Changing a minibinder against an anti-anti-sigma factor

The target is the anti-anti-sigma factor from Natronocella acetinitrilica: MSRPTDTARLQAQADGHWLVTGALVLDTVPALWAERNRLLKPGQTVLDLQGVDRADSAGVALLVSLLREARTSQTSLEFANIPAQLRSLARVSGVDDLLPESRT

The starting minibinder is: DKYKKYLKKIKKFLKGIFEDTTEAKFIYVVLIAIFDNNPELYKLFKKLVKAVKKGDKKGVKKLIKEIRKKIKDYDFEESFLEVLFEAIEEIIN

Co-folded model of the target and the binder:
């Protein structure tokens, strides 16, 4: 469940590498989703989650929705440093095996 | 947990609609997020599933319209559900 003060940031690190910081929850996910066209360009995209300090089911929904968008637009998307909380939520939702990981 | 029983029914329904099991999983996860944050939508979605199974074309269209109105206040959820609504409308047409 999100809190009124929750924030999230998306920062370009290098070509195709993006860092997410903050919370991936209902109130923060829509702004990140709105930036999907910046993330999902031809070539390889890595979404680095090391800065994510809290997540709920909306966070998992964001990850799988980005994967779906990448499949549709024939772009490569991988995740790095998936936090334990988010991985556990993905596992209980039955999609942990669908999350492509970089730098494992 | 409080609607765990109904989520199983929705998961089965989605597997019947989408030949691609990965697509069904994507939609299911989005529905979990919607129901966790908008529990009243679960009742409408349950009615939608029932109407689709009955072939009730008018009921399906009415329920999709009603669900769209309720999720319009939540832009994130609207963009995720359009794939499902399009698939349902193809089935009933």
């Amino acid at each position: 469940m999100s809190r009124p003060t929750d924030t999230a940031r998306l920062q370009a690190q290098a070509d195709g590498h993006w860092l997410v910081t903050g919370a991936l929850v209902l109130d923060t996910v829509p702004a990140l989703w709105a930036e999907r066209n910046r993330l999902l360009k031809p070539g390889q995209t890595v979404l680095d989650l090391q800065g994510v300090d809290r997540a709920d089911s909306a966070g998992v929904a964001l990850l799988v929705s980005l994967l779906r968008e990448a499949r549709t637009s024939q772009t490569s998307l991988e995740f790095a440093n998936i936090p334990a909380q988010l991985r556990s939520l993905a596992r209980v939702s039955g999609v942990d095996d669908l999350l492509p990981e970089s730098r494992t | 947990d409080k609607y765990k029983k109904y989520l199983k029914k929705i998961k089965k329904f989605l597997k019947g609609i989408f030949e691609d099991t990965t697509e069904a999983k994507f939609i299911y996860v989005v529905l979990i997020a919607i129901f966790d944050n908008n529990p009243e939508l679960y009742k409408l979605f349950k009615k939608l599933v029932k109407a689709v199974k009955k072939g009730d074309k008018k009921g399906v269209k009415k329920l999709i319209k009603e669900i769209r109105k309720k999720i319009k206040d939540y832009d994130f959820e609207e963009s995720f559900l359009e794939v499902l609504f399009e698939a349902i409308e193809e089935i009933i047409n």

Every structure and every verdict on binding here comes from computation, and none has been measured.

The first design changes the starting binder at N37→S, F76→L and E77→K, and it is expected to be a much weaker binder. In the starting complex, binder N37 rests on target L26, and F76, in the binder's fifth helix, lies against target V29, W33 and A61. E77 has no steady partner. The variant cannot be placed on the target with confidence, so its new contacts are unknown. Shortening two contacting side chains may loosen the fit, but the charge reversal could also matter. The starting design remains the template, the best so far and the one on which further changes are made.

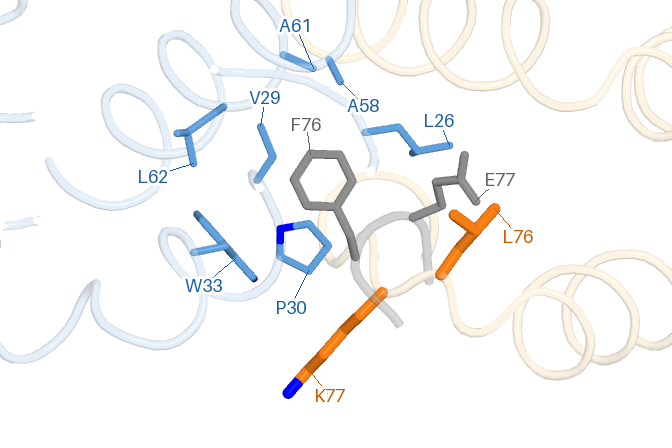
F76→L and E77→K laid onto the template's pose near target V29, W33 and A61, with old side chains in gray, new ones in orange and target residues in blue. Here and below, any dashes link polar atoms that lie close in one sampled model; a bond that most other predictions lack is treated as absent in the text.

Combining E23→Q, A33→Y and V83→Q is predicted to destabilize the complex. Binder E23, in the second helix, forms a salt bridge with target R68, and V83 leans on the same arginine from the fifth helix. Binder A33 sits against target S57. Glutamine cannot supply the charge of E23, and tyrosine needs far more room than alanine. Either could be costly, but with no reliable pose the causes cannot be separated.

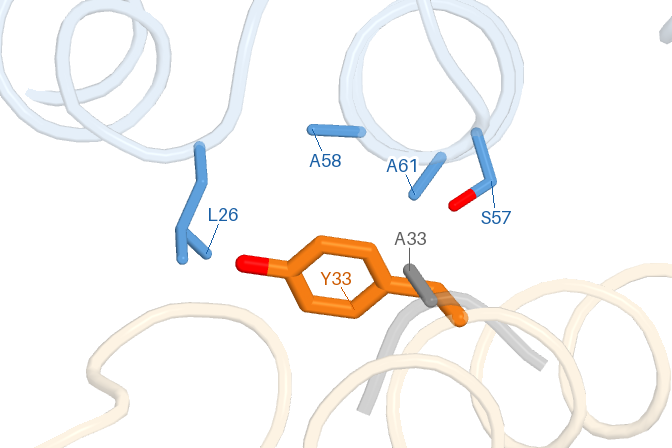
A33→Y near target L26, S57, A58 and A61.

With V29→I alone, the design is expected to be a weaker binder. Binder V29, in the second helix, fits against a nonpolar patch made of target V60, A61, V64 and V95. Isoleucine keeps V60, A61 and V64 but loses V95. Since it is just as nonpolar and only one carbon larger, the likely problem is shape: this spot seems to have little room to spare.

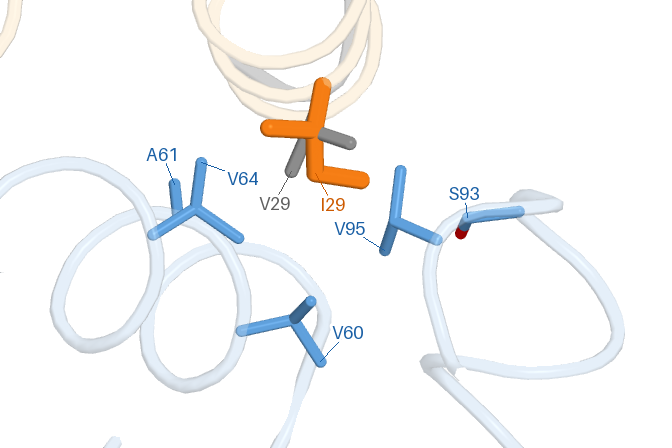
V29→I among target V60, A61, V64, S93 and V95.

A much weaker binder is expected from Y28→Q, V29→F and A33→L together. All lie in the second helix, where Y28 only grazes target S93, V29 occupies the nonpolar patch and A33 meets target S57. No trustworthy pose emerges. Positions 29 and 33 are a turn apart on the same face, so enlarging both plausibly holds the helix off the target, although the loss of the tyrosine may contribute.

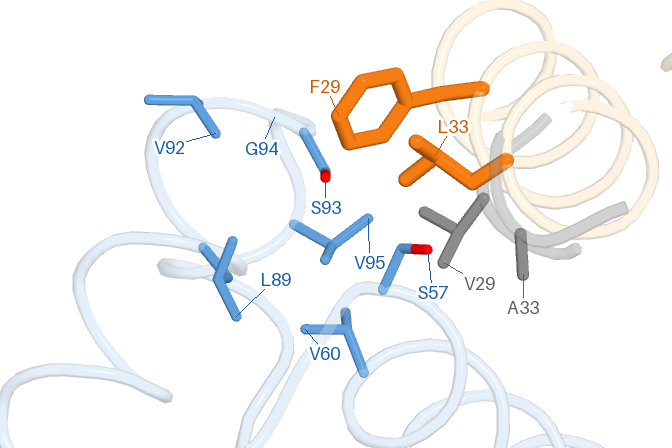
V29→F and A33→L laid onto the template's pose near target S57, V60, S93 and V95.

The pair V29→L and F80→R is predicted to destabilize the complex severely. Leucine branches one carbon farther out than valine, which may suit the patch around target V60 and V64 poorly. Binder F80 rests on target S65, and an arginine there would bring positive charge near target R68. Both explanations are inferences, because the model does not settle on a dependable arrangement of the two proteins.

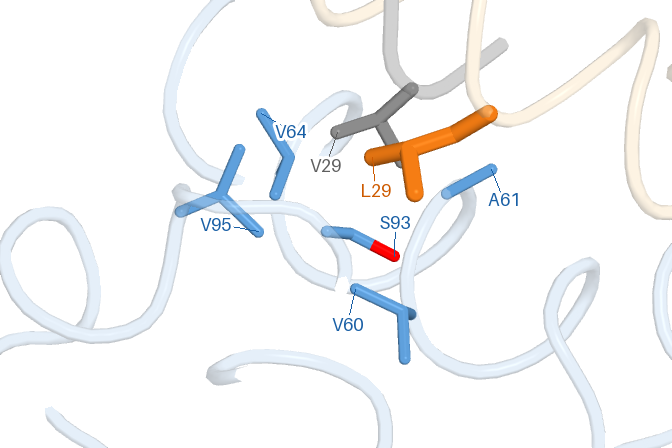
V29→L beside target V60, A61, V64 and V95.

Making F76→A and S79→E in the fifth helix gives what is expected to be a weaker binder. Alanine at 76 still touches target W33 but gives up the ring's contacts with target V29 and A61. Binder S79 only brushed W33, whereas E79 lies against it, hydrogen bonds to it and forms a salt bridge with target R36. In this setting the new polar contacts apparently do not repay the lost nonpolar surface. The template is unchanged.

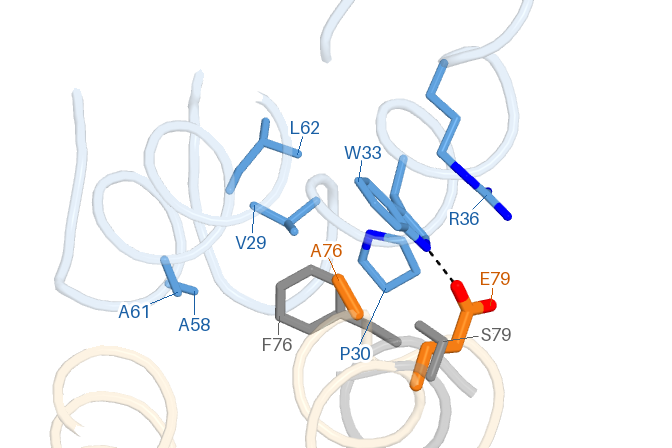
F76→A and S79→E near target V29, W33, R36 and A61.

The changes K25→R, V30→T and F80→Y are predicted to destabilize the complex. Binder K25 runs along target V95 and L98 and pairs with D97. Arginine keeps the salt bridge and L98 and adds a hydrogen bond to the backbone of target G94, but it leaves V95. T30 loses the faint contacts that V30 had with target A61 and S65, while Y80 keeps S65 and also reaches R68. Each change adds polar groups, and the cost of shielding them from water may outweigh the gains, though the contacts single out no cause.

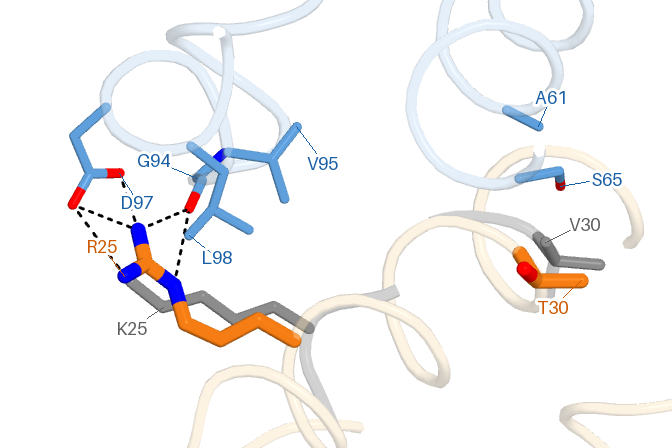
K25→R and V30→T with target A61, S65, G94, V95, D97 and L98.

A design carrying E23→W and F26→V is expected to be a far weaker binder. F26 is the most widely connected residue of the binder's second helix, lying against target V64, L67 and L98 as well as R68 and R71. Valine is probably too short to span that surface, and tryptophan at 23 cannot make the salt bridge to R68. The prediction offers no convincing pose in which to weigh one loss against the other.

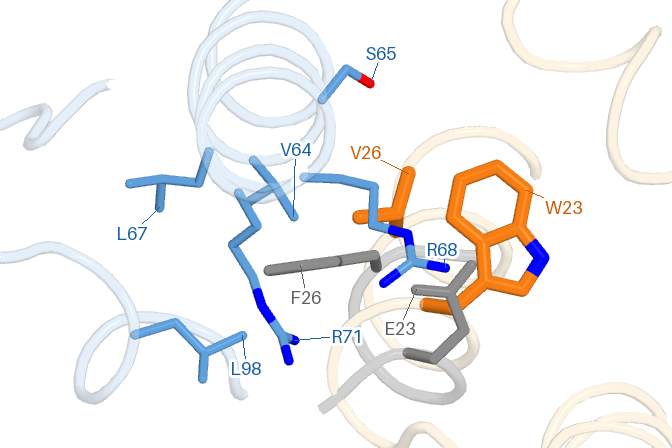
F26→V and E23→W near target V64, L67, R68, R71 and L98.

Destabilization is also predicted for F26→Y, D36→T and N37→Y. Tyrosine keeps the ring at 26 but brings a hydroxyl toward the target's leucines and valine, where it may find no partner. Farther along the helix, threonine replaces the aspartate that hydrogen bonds to target S57, and a large ring replaces the asparagine on target L26. The pose is again uncertain, so no single change can be blamed.

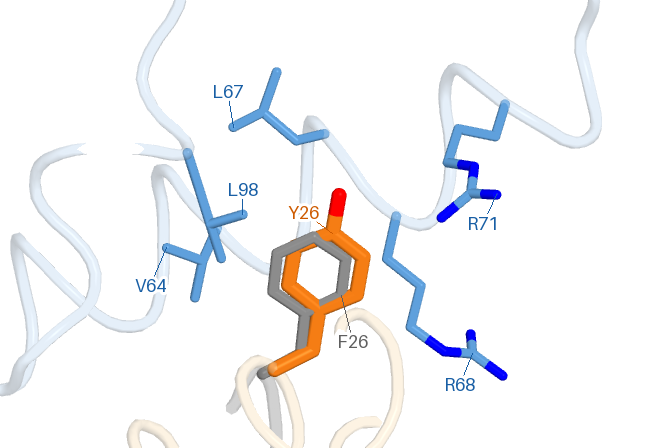
F26→Y with target V64, L67, R68, R71 and L98.

With Y28→E, D36→E and F76→L, the design is expected to be a weaker binder. Glutamate at 36 keeps the charge but moves it a carbon farther out, which could spoil the hydrogen bond to target S57. E28 introduces a charge beside target S93, and L76 removes the ring next to target W33. The variant has no reliable placement, so these remain possibilities, and the starting design is still the template.

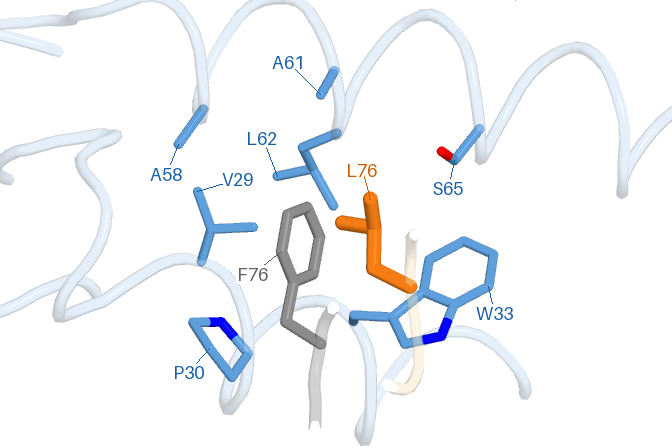
F76→L near target V29, P30, W33 and A61.

Three changes in the fifth helix, D75→P, S79→E and F80→L, are predicted to stabilize the complex. Binder D75 had no steady partner, and P75 now lightly touches target P30. Proline often suits the start of a helix, where its rigid backbone can help fix the first turn. E79 lies against target W33 and forms a salt bridge with R36, although it also comes near the like charge of target E69. At 80, the contact shifts from target S65 to R68, whose long aliphatic stem can accommodate a leucine. The credit belongs to the set, and this design becomes the template.

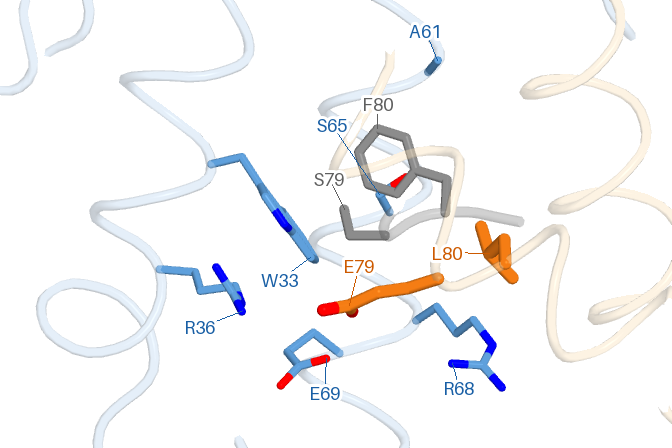
F80→L and S79→E with target W33, R36, S65, R68 and E69.

On this template, F76→A by itself is expected to give a stronger binder. The ring had been touching target V29, W33, A61 and L62. Alanine keeps only W33 of these, but its backbone now hydrogen bonds to target S65. Binder P75 settles onto target P30 and W33, and E77 reaches target A61, while E79 loses its salt bridge to R36. Removing the ring seems to let the start of the helix sit closer. The earlier design with A76 and E79 differed only in having D75 and F80, so the benefit of alanine probably depends on P75, L80 or both. A76 is carried forward.

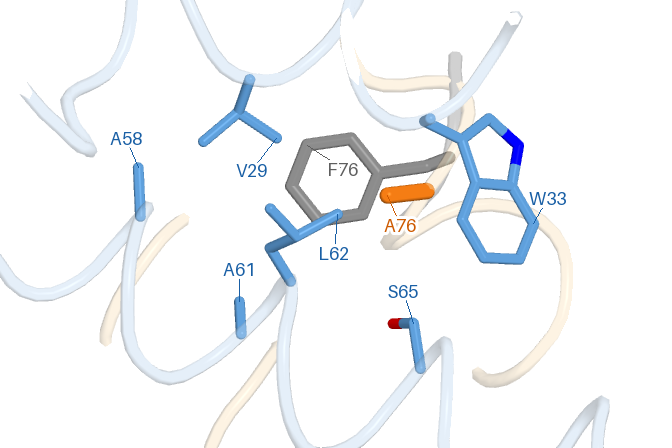
F76→A near target V29, W33, A61, L62 and S65.

Introducing F26→E, V30→A and A76→Q is predicted to destabilize the complex greatly. E26 forms salt bridges with target R68 and R71 and still touches V64, but it loses L67 and L98. A30 no longer reaches target A61. Q76 keeps W33 and the backbone hydrogen bond to S65 and adds target L62, yet binder P75 comes away from P30 and E79 from W33. Binder T22 gains target L98 and K25 pairs with D97. The added salt bridges evidently do not rescue the design, which suggests that nonpolar fit matters more here, though the changes were not tested apart.

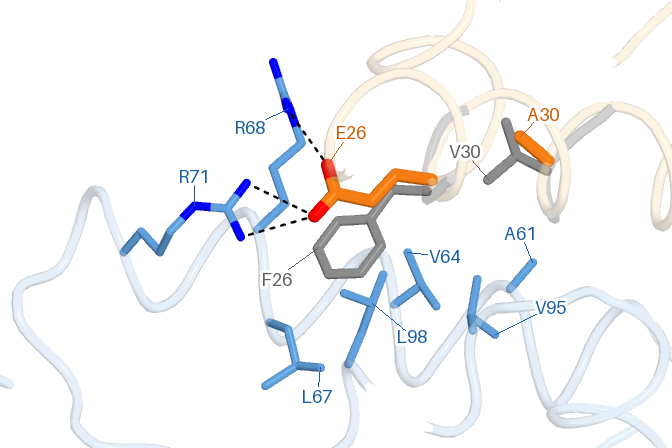
F26→E and V30→A with target A61, V64, L67, R68, R71 and L98.

In the binder's first helix, K9→E and G16→L yield what is expected to be a stronger binder. Neither position makes steady contact with the target, before or after, so the interface does not explain the gain. Leucine favors a helix much more than glycine does, and glutamate may ease repulsion in this lysine-rich stretch, so a firmer binder fold is one possible reason. Both changes enter the template.

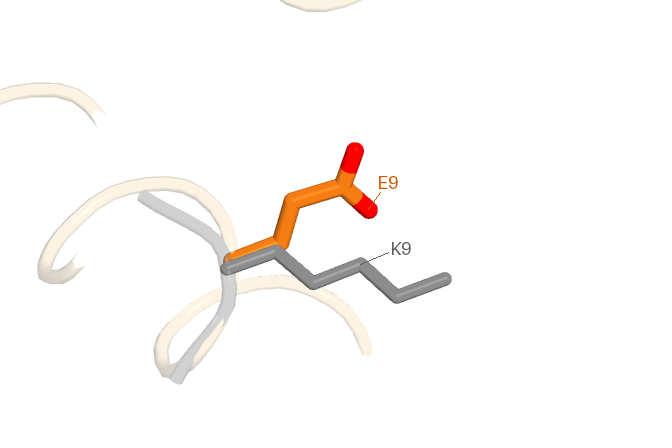
K9→E in the binder, with no target residue close enough to be drawn.

The single change I32→L is predicted to destabilize the complex. Both side chains, in the second helix, make only glancing contact with target S57 and S93, and the variant even gains a backbone hydrogen bond between binder P75 and target W33. The contacts do not account for the result. The template keeps I32.

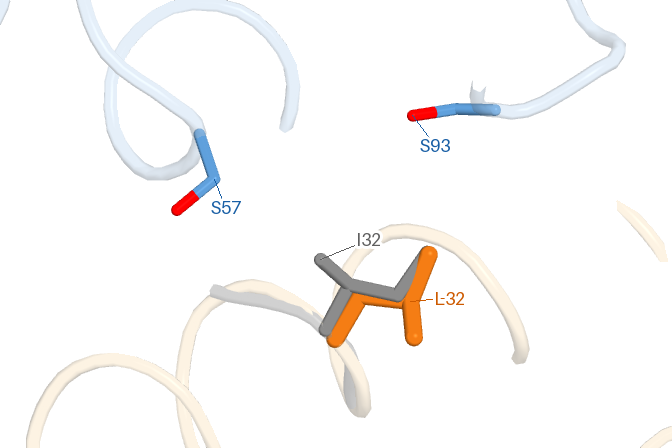
I32→L beside target S57 and S93.

A stronger binder is expected from P39→E, in the third helix, with L81→I and L84→F, in the fifth. None of these positions touches the target steadily in either design, but contacts appear elsewhere. Binder Y28 now rests on target S93, the backbone of P75 hydrogen bonds to target W33, and E79 forms a salt bridge with target R68. The changes may adjust how the binder's helices sit against one another and so how they meet the target. All three are kept.

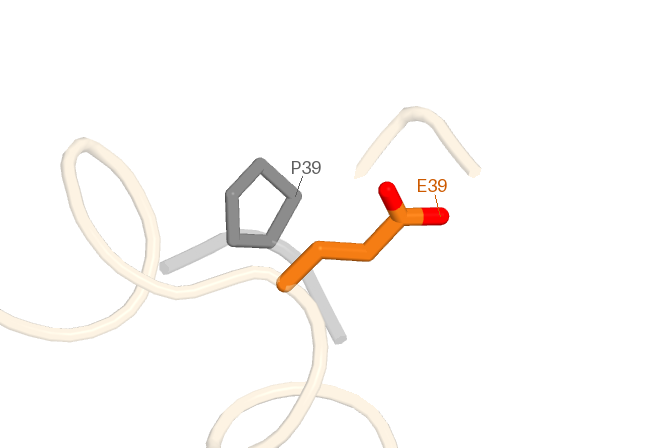
P39→E in the binder, with no target residue near enough to be shown.

This is the best design of the run. It has a confidently modelled interface and is expected to be a much stronger binder than the start. It carries K9→E, G16→L, P39→E, D75→P, F76→A, S79→E, F80→L, L81→I and L84→F, and its sequence is: DKYKKYLKEIKKFLKLIFEDTTEAKFIYVVLIAIFDNNEELYKLFKKLVKAVKKGDKKGVKKLIKEIRKKIKDYPAEEELIEVFFEAIEEIIN

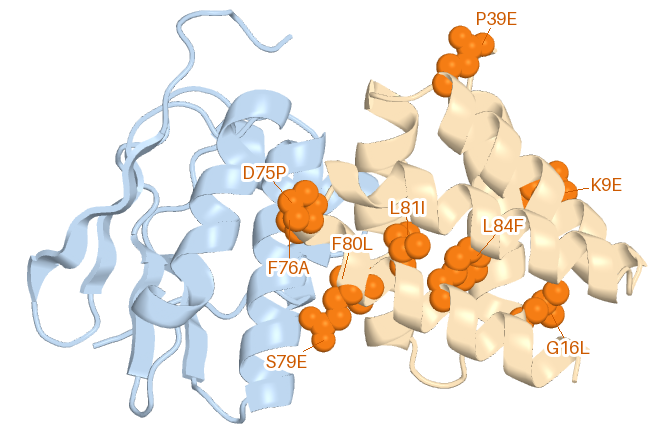
The whole final complex, with the target in pale blue, the binder in pale orange and the side chains that differ from the start as orange spheres.

For this target, the predictions favor a second helix with closely fitted nonpolar side chains. Binder F26 covers target V64, L67, R68 and L98, V29 fits against V60, A61, V64 and V95, and V30 touches A61. Around them, binder T22 and K25 rest on target L98, Y28 on S93, and N37 and the loop residue Y74 on L26. At target S57, the favored arrangement is a small A33 with D36 as a hydrogen-bonding partner. Every design that replaced F26 or enlarged V29 or A33 fared worse, although only V29→I was tested alone. I32 is also preferred over leucine.

In the fifth helix, the predictions favor compact residues at the start: P75 against target P30 and W33, and, with P75 and L80 in place, an alanine at 76 whose backbone can reach S65. E77 lies on target A61, while E79 and L80 meet R68 with a negative charge and a nonpolar surface respectively. The things to avoid are extra bulk at position 29, trading nonpolar contact for salt bridges, and assuming that a change will act alike on every template. Positions away from the interface also deserve attention, since changes there improved predicted binding without touching the target.